# Substitutions in a minibinder against the phosphatase PtpB

The target was the low molecular weight protein-tyrosine-phosphatase PtpB from Staphylococcaceae.

Target sequence: MTKYIFVCTGNTCRSPLAESYMRSKFPDLDIQSRGLFVVEDAVNENSLKIIDEENLSKPSKPQNLSQEDIADSKLLVMGQNHKKAILNFYPKANVSLLSDFVGQGNKDIMDPYGGEEKDYRRVFLEISSYIDQIDNKIQ

Starting binder sequence: SRFDAALEAARYFAFFALAANWLDPAERAELLRLFEEFARLVLEADGGLYEEARGDIDRIRALVKHGGKADRPEILERLKRIVKLVLRYHRAQ

Predicted structure:
Amino acid sequence: MTKYIFVCTGNTCRSPLAESYMRSKFPDLDIQSRGLFVVEDAVNENSLKIIDEENLSKPSKPQNLSQEDIADSKLLVMGQNHKKAILNFYPKANVSLLSDFVGQGNKDIMDPYGGEEKDYRRVFLEISSYIDQIDNKIQ
Amino acid sequence: SRFDAALEAARYFAFFALAANWLDPAERAELLRLFEEFARLVLEADGGLYEEARGDIDRIRALVKHGGKADRPEILERLKRIVKLVLRYHRAQ
């Protein structure tokens, strides 16, 4: 079974939202998230607030992407720079920008870090919109 | 806040350190510029914080100036230590 791993920088803002939303929509799939540079050990309170309000599954704790995550995984990244960084470390990684994976071109999802609650909600709506387009492409 | 600015600068530096072509002089110069911006923001946030982080800051600077791609794990580990200090000082506000 293919593992799907959402990746952003800190694994505290964007990738936890994606993880929680996709896992809630596709409960039988193996959905996880990682960060490229994880420092904080908890998901951002604004992301947790959205997850709670939307009754989504709890995200995993922030954790770094590691070599063990690469095998048998599809990595879905929030920005083109995440893809470039992953391929620099793991040239054989199976990685796509989330927007590209759903056929919407190469559009980055803005980093809401340091922003207000409304920035997190805008990011959530964008992420959930992309994930809603993943119906027949998961297989 | 000034701590938030330092945290944001750390993320930009970390991204570029991972993505940069370390053999390209222009990208190495940009990497140094991003790191110095981070270091400046740490100092502006709190001088005591800067002094506590000085060893790691100085070592990262040297690795950016004179090191290479193979030094990225050490750079990121030291940067993580500095960011943890920034978070600690921020929470003490």

Nothing here was measured; all structures and outcomes were computed predictions.

## Step 1: Leu18→Tyr

In the Leu18→Tyr variant, predicted recognition of the target was poorer. Leu18, on the binder's helix 1, had rested against target Phe89 and made a backbone hydrogen bond to target Asn88. The variant could not be placed reliably, so I can only suspect that the ring was too bulky. The starting design remained the incumbent.

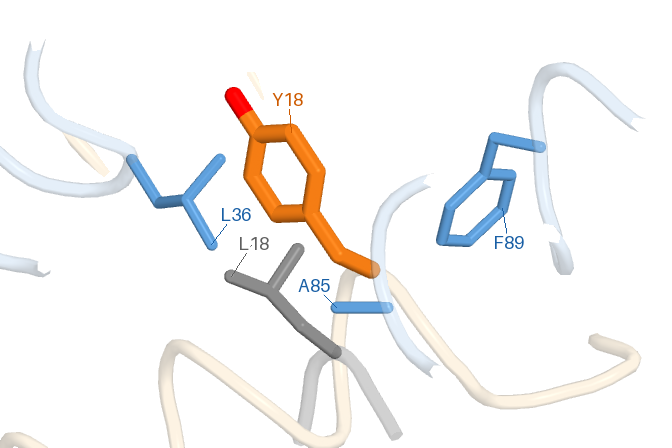
Leu18→Tyr, with the old side chain in gray, the new one in orange, and target Leu36, Ala85 and Phe89 in blue. Here and below, any dashes link polar atoms that lie close in one sampled model; a bond that most other predictions lack is treated as absent in the text.

## Step 2: Ala19→Tyr and Lys80→Phe

With Ala19→Tyr and Lys80→Phe, the binder was predicted to underperform the incumbent badly. Ala19 on helix 1 had sat against target Lys84, and Lys80 on helix 4 had lain across target Phe37 and Val39. No trustworthy complex emerged. Either new ring might have crowded the interface, but their effects could not be separated.

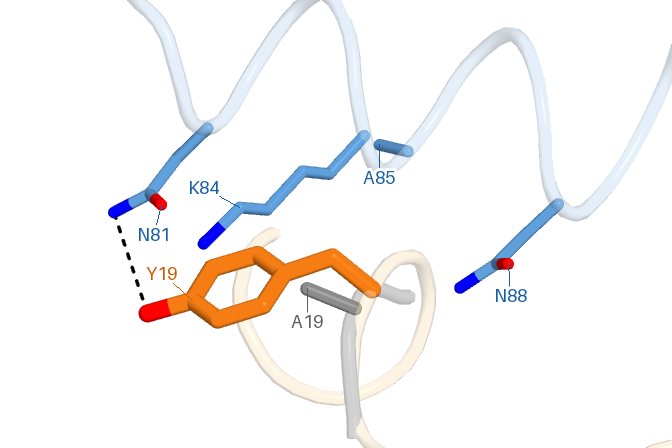
Ala19→Tyr with target Asn81, Lys84, Ala85 and Asn88.

## Step 3: Glu8→Arg and Leu18→Gln

Glu8→Arg and Leu18→Gln were evaluated together, and the predicted effect on binding was favorable. The contacts of these helix 1 positions did not explain why. Neither residue at position 8 engaged the target steadily, and Gln18 kept the leucine's contact with target Phe89 and its backbone hydrogen bond to Asn88. The charge reversal or the more polar amide could have helped. Both were carried forward in the new incumbent.

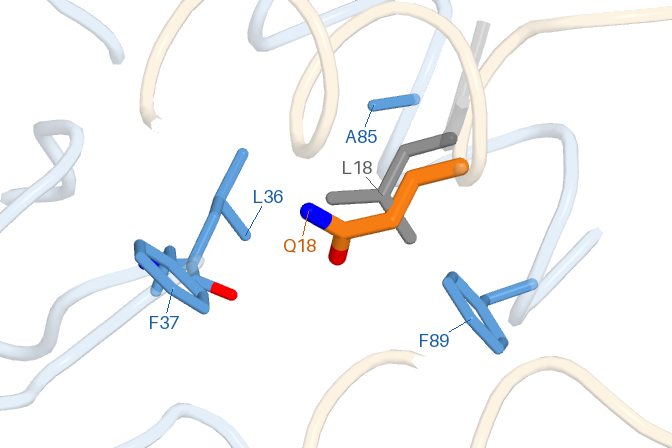
Leu18→Gln with target Leu36, Phe37, Ala85 and Phe89.

## Step 4: Val83→Asp

When Val83→Asp was introduced, the modelled complex was weaker. Val83 on helix 4 had covered target Phe37 and Val39, whereas the aspartate reached only Val39. A carboxylate gives up water at a cost, and these nonpolar side chains probably offered it little in return. Valine stayed.

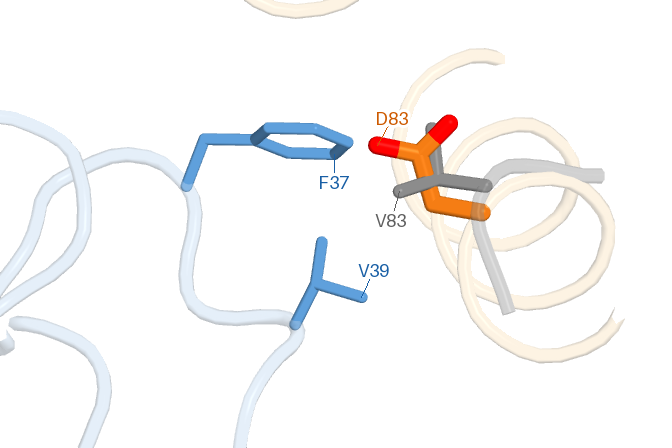
Val83→Asp with target Phe37 and Val39.

## Step 5: Lys84→Thr and Leu87→Tyr

The binder substitutions Lys84→Thr and Leu87→Tyr came out as a large predicted regression from the incumbent. On helix 4, Lys84 had leaned on target Val39 and Leu87 on target Glu40. The variant found no dependable binding mode. Threonine lacks lysine's long aliphatic stem and tyrosine needs more room than leucine, so either could have been responsible.

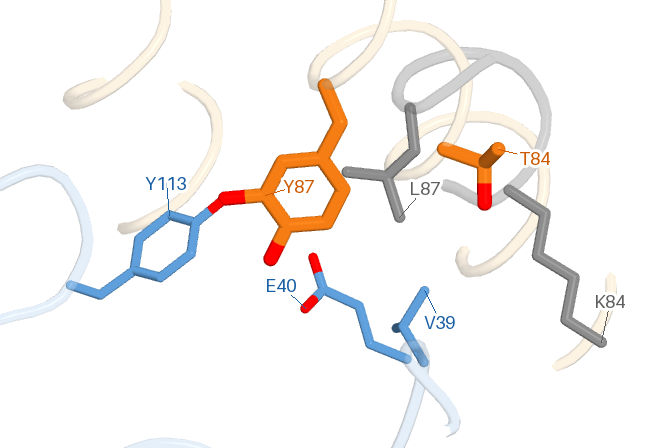
Lys84→Thr and Leu87→Tyr with target Val39, Glu40 and Tyr113.

## Step 6: Arg11→Gln and Arg91→Trp

Once the binder carried Arg11→Gln and Arg91→Trp, its complex was expected to form far less readily. Arg11 on helix 1 had packed against target Thr9 and Tyr113 and formed a salt bridge with Asp111, despite the nearby positive charge of target Arg14. Arg91 on helix 4 had only grazed target Glu40. The variant's placement was uncertain. Arg11 had more to lose, though the paired substitution could not establish it as the cause.

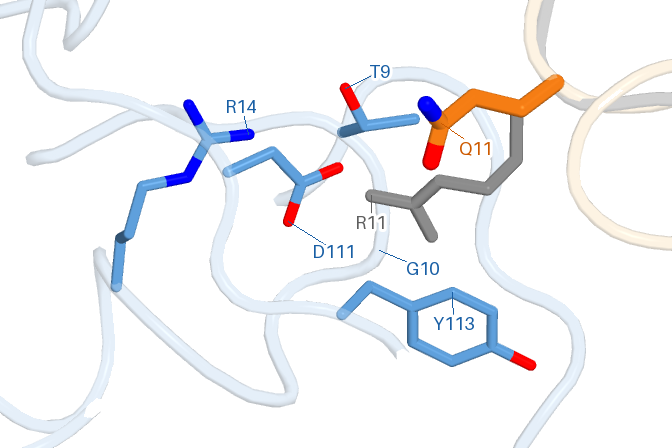
Arg11→Gln, laid onto the earlier design's pose, with target Thr9, Arg14, Asp111 and Tyr113.

## Step 7: Ala20→Ser and Leu79→Tyr

In the variant with Ala20→Ser and Leu79→Tyr, computed recognition of the target was much poorer. Ala20, in a binder loop, had scarcely reached target Asn88, while Leu79 on helix 4 had pressed against target Phe37. There was no reliable new arrangement to inspect. Tyrosine may have been too large beside that ring, but the serine could also have contributed.

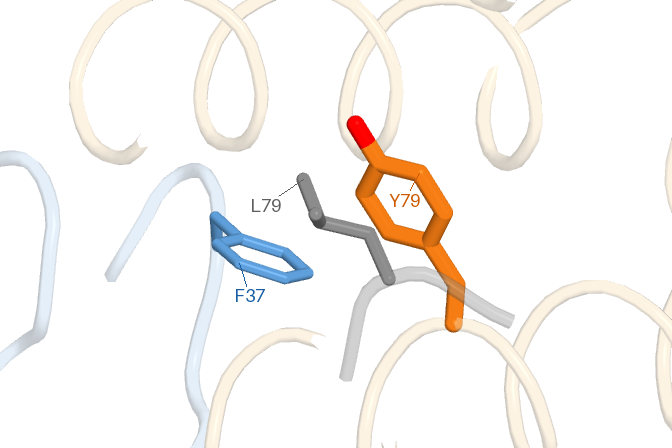
Leu79→Tyr with target Phe37.

## Step 8: Arg72→Lys

With Arg72→Lys, the binder underperformed the incumbent in the prediction. Arg72 on helix 4 had lain against target Phe89, but lysine only brushed Phe89 and Asn88. Binder Val83 also lost its contact with target Phe37. Since the charge was conserved, arginine's reach and flat guanidinium group were probably what suited the aromatic ring.

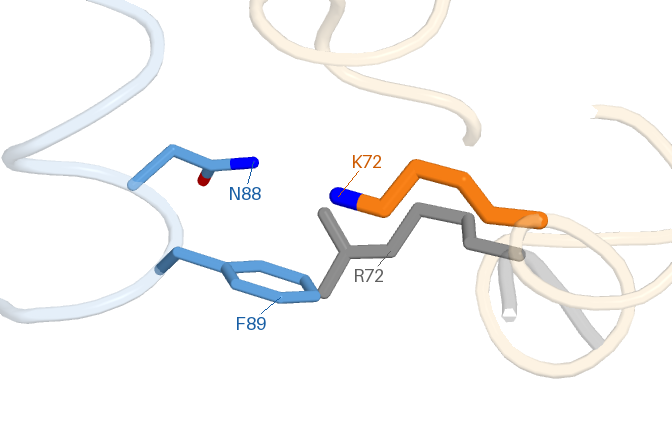
Arg72→Lys with target Asn88 and Phe89.

## Step 9: Leu76→Phe

Leu76→Phe was evaluated next, and its computed effect on binding was strongly unfavorable. Leu76 on helix 4 had fitted against target Phe37, which the larger phenylalanine hardly met. A new hydrogen bond from binder Gln18 to the backbone of target Leu36 did not compensate. I read this as a matter of shape, with a rigid ring unable to settle where the branched leucine had.

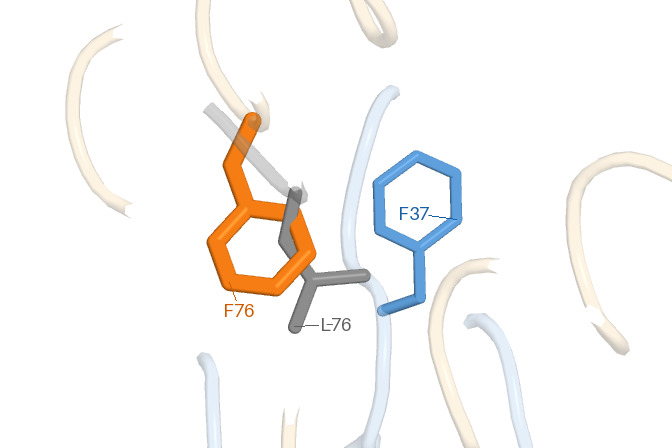
Leu76→Phe with target Phe37.

## Step 10: Arg11→Leu

When Arg11→Leu was introduced, the predicted complex was weaker. The salt bridge to target Asp111 and the packing with Thr9 and Tyr113 disappeared, and the binder shifted, leaving Leu11 against target Leu36. Binder Phe15 moved from target His82 to Ala85, Phe89 and Tyr90, while binder Gln18 let go of target Asn88 and Phe89. The arginine appeared to help hold helix 1 in register.

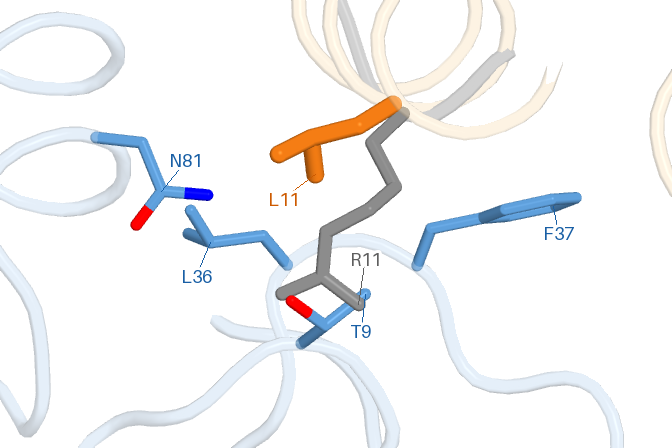
Arg11→Leu, with the old binder laid onto the new pose, beside target Thr9, Leu36, Phe37 and Asn81.

## Step 11: Asp4→Ile

Asp4→Ile came out as a predicted improvement on the incumbent. Asp4, near the start of helix 1, had no consistent partner, whereas isoleucine settled onto target Gly114. Binder Arg8 also gained a hydrogen bond to the backbone of target Tyr113. Glycine leaves its backbone exposed, and a nonpolar side chain lying over it plausibly steadied this end of the helix. Ile4 was carried forward.

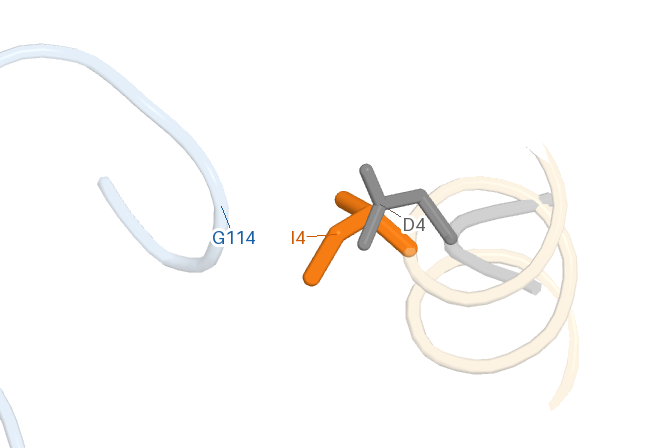
Asp4→Ile with target Gly114.

## Step 12: Arg11→Ile

Once the binder carried Arg11→Ile, its complex was expected to form much less readily. Isoleucine touched target Thr9 and Leu36 but could not pair with Asp111, and the binder moved again. Its Tyr12 met target Ala85, and its Phe15 met target Leu36 and Ala85. Meanwhile binder Leu7 left target Tyr113, and binder Arg8 lost its hydrogen bonds to the target backbone at Tyr113 and Gly114. Nonpolar packing seemed a poor replacement for arginine's length and charge.

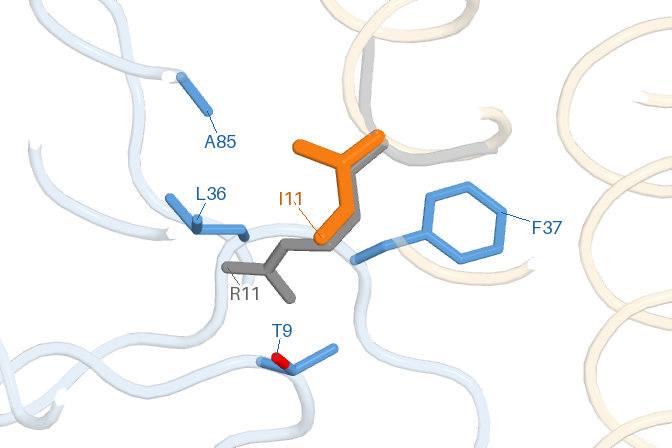
Arg11→Ile, with the old binder laid onto the new pose, beside target Thr9, Leu36, Phe37 and Ala85.

## Step 13: Gln18→Ser and Ala19→Ser

In the variant with Gln18→Ser and Ala19→Ser, predicted recognition was essentially unchanged. Ser18 gave up target Phe89 but kept the contact with Ala85 and the backbone hydrogen bond to Asn88. Ser19 rested on target Lys84, where alanine had by now only skimmed Asn81, Lys84, Ala85 and Asn88. Binder Lys80 lost its hydrogen bond to the backbone of target Val38. This end of helix 1 seemed to tolerate small polar residues, but the incumbent stayed.

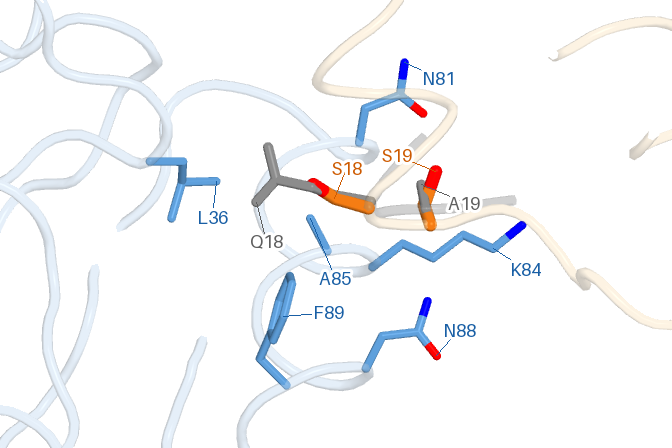
Gln18→Ser and Ala19→Ser with target Lys84, Ala85, Asn88 and Phe89.

## Step 14: Phe15→Val

With Phe15→Val, the binder was predicted to outperform the incumbent by a wide margin. Phe15 on helix 1 had packed only against target His82, while the smaller valine nestled among Thr9, Asn81 and His82. On helix 4, binder Arg91 gained a salt bridge with target Glu40. The ring had probably been too large for the site, and removing it may have let both helices seat better. This variant became the incumbent.

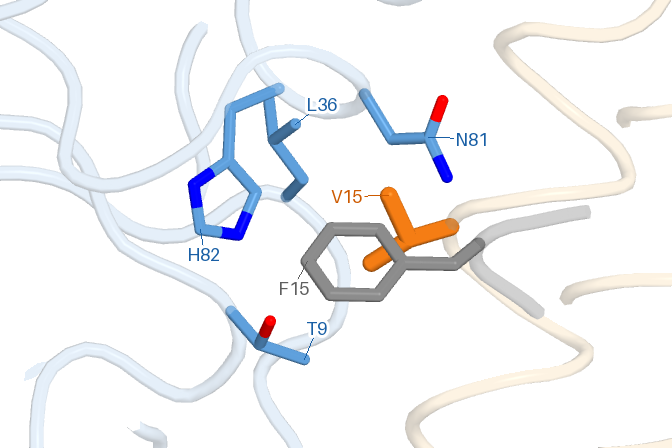
Phe15→Val with target Thr9, Leu36, Asn81 and His82.

## Step 15: Val15→Leu

Val15→Leu was evaluated, and its predicted effect on binding was neutral. Leucine kept target Asn81 and His82 but lost Thr9, and the bridge from binder Arg91 to target Glu40 went too. In exchange, binder Arg8 and Gln18 gained packing against target Tyr113 and Leu36, respectively. The changes apparently balanced, and valine was retained.

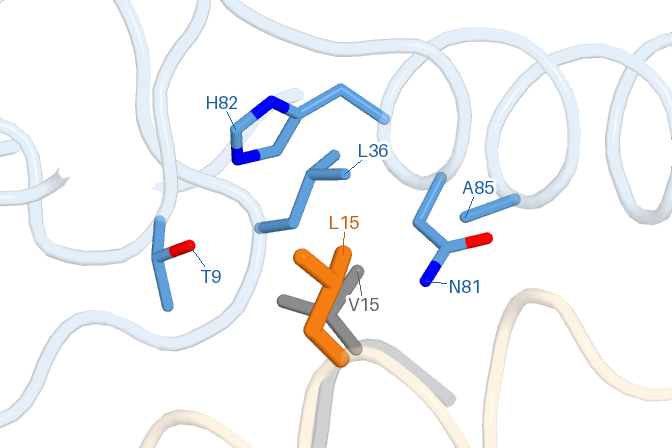
Val15→Leu with target Thr9, Leu36, Asn81, His82 and Ala85.

## Step 16: Val83→Tyr

When Val83→Tyr was introduced, the modelled complex was about as tight as before. Tyrosine preserved the contacts with target Phe37 and Val39, extended to Glu40, and hydrogen-bonded to Glu40 and Tyr113. Binder Lys80, however, lost its bond to the backbone of target Val38. That loss, or the cost of stripping water from polar groups, may have offset the gains. The incumbent was kept.

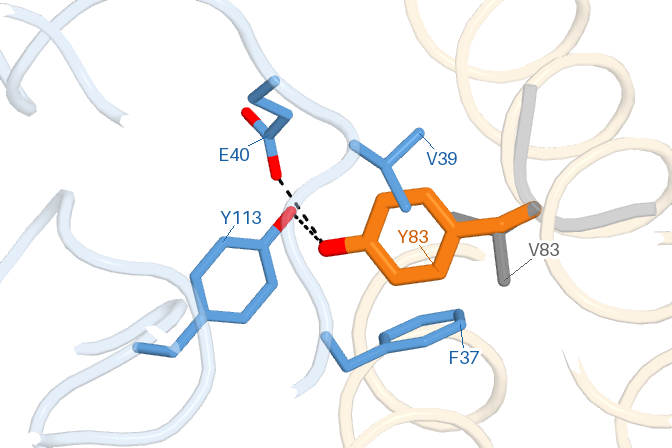
Val83→Tyr with target Phe37, Val39, Glu40 and Tyr113.

## Step 17: Leu87→Phe

Leu87→Phe amounted to no real predicted change from the incumbent. The ring kept leucine's contact with target Glu40 and added Val39, but binder Arg91 lost its salt bridge to Glu40. An aromatic residue could evidently fit at this end of helix 4, perhaps by trading one interaction for another. Leucine stayed.

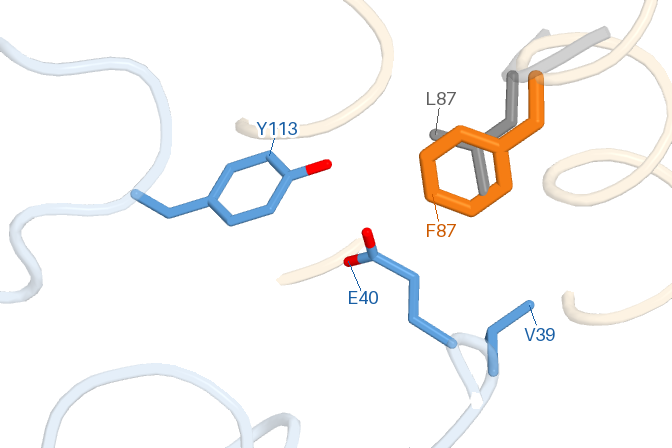
Leu87→Phe with target Val39, Glu40 and Tyr113.

## Step 18: Val15→Ala

Once the binder carried Val15→Ala, its complex was expected to form less readily. Alanine lost target His82 and made only glancing contact with Thr9 and Asn81. Binder Arg8 and Gln18 gained packing against target Tyr113 and Leu36, and binder Arg91 lost its salt bridge. Those same peripheral changes had accompanied the neutral leucine, so the likelier cause was an underfilled site at position 15. Valine was kept.

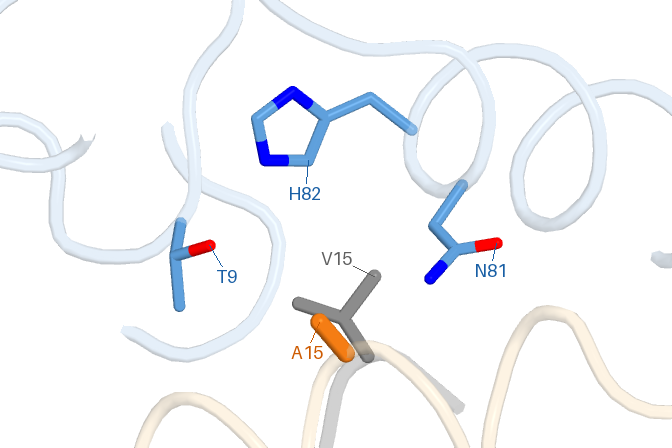
Val15→Ala with target Thr9, Asn81 and His82.

## The final design: Asp4→Ile, Glu8→Arg, Phe15→Val and Leu18→Gln

The best design was the incumbent from step 14. It ranked far above the start, and its interface was predicted with confidence.

Final binder sequence: SRFIAALRAARYFAVFAQAANWLDPAERAELLRLFEEFARLVLEADGGLYEEARGDIDRIRALVKHGGKADRPEILERLKRIVKLVLRYHRAQ

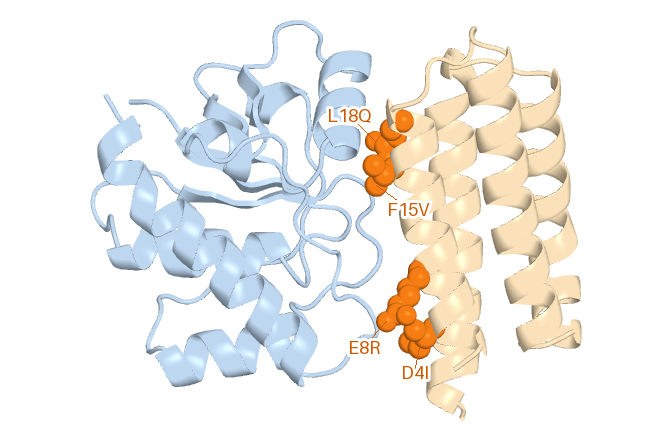
The whole final complex, with the target in pale blue, the binder in pale orange and the side chains that differ from the start as orange spheres.

## What PtpB wants from a binder

On helix 1, the predictions favored arginine at position 11, paired with target Asp111 and lying against Thr9 and Tyr113. Position 15 did best with a medium aliphatic side chain, valine or leucine, facing target Asn81 and His82. Isoleucine at position 4 extended the interface to target Gly114. Binder Arg8 bonded to the target backbone at Tyr113 and Gly114, and binder Gln18 to that of Leu36, although their benefit was only established as a pair. Positions 18 and 19 also accepted serines together.

On helix 4, the favored designs surrounded target Phe37 and Val39 with the nonpolar surfaces of binder Leu76, Leu79, Lys80, Val83 and Lys84. Arginine was preferred to lysine at position 72, beside target Phe89. Binder Leu87 and Arg91 met target Glu40, though the salt bridge could be lost without a net penalty. Tyrosine at position 83 and phenylalanine at 87 were tolerated without gain.

The predictions argued against leucine or isoleucine at binder position 11, alanine or phenylalanine at 15, tyrosine at 18, phenylalanine at 76 and aspartate at 83. Aromatic residues at 19, 79, 80 and 91, and tyrosine at 87, remained only suspects, since each fared badly alongside a second substitution. Overall, the predictions favored keeping the arginine at position 11 and matching each nonpolar side chain to the room available.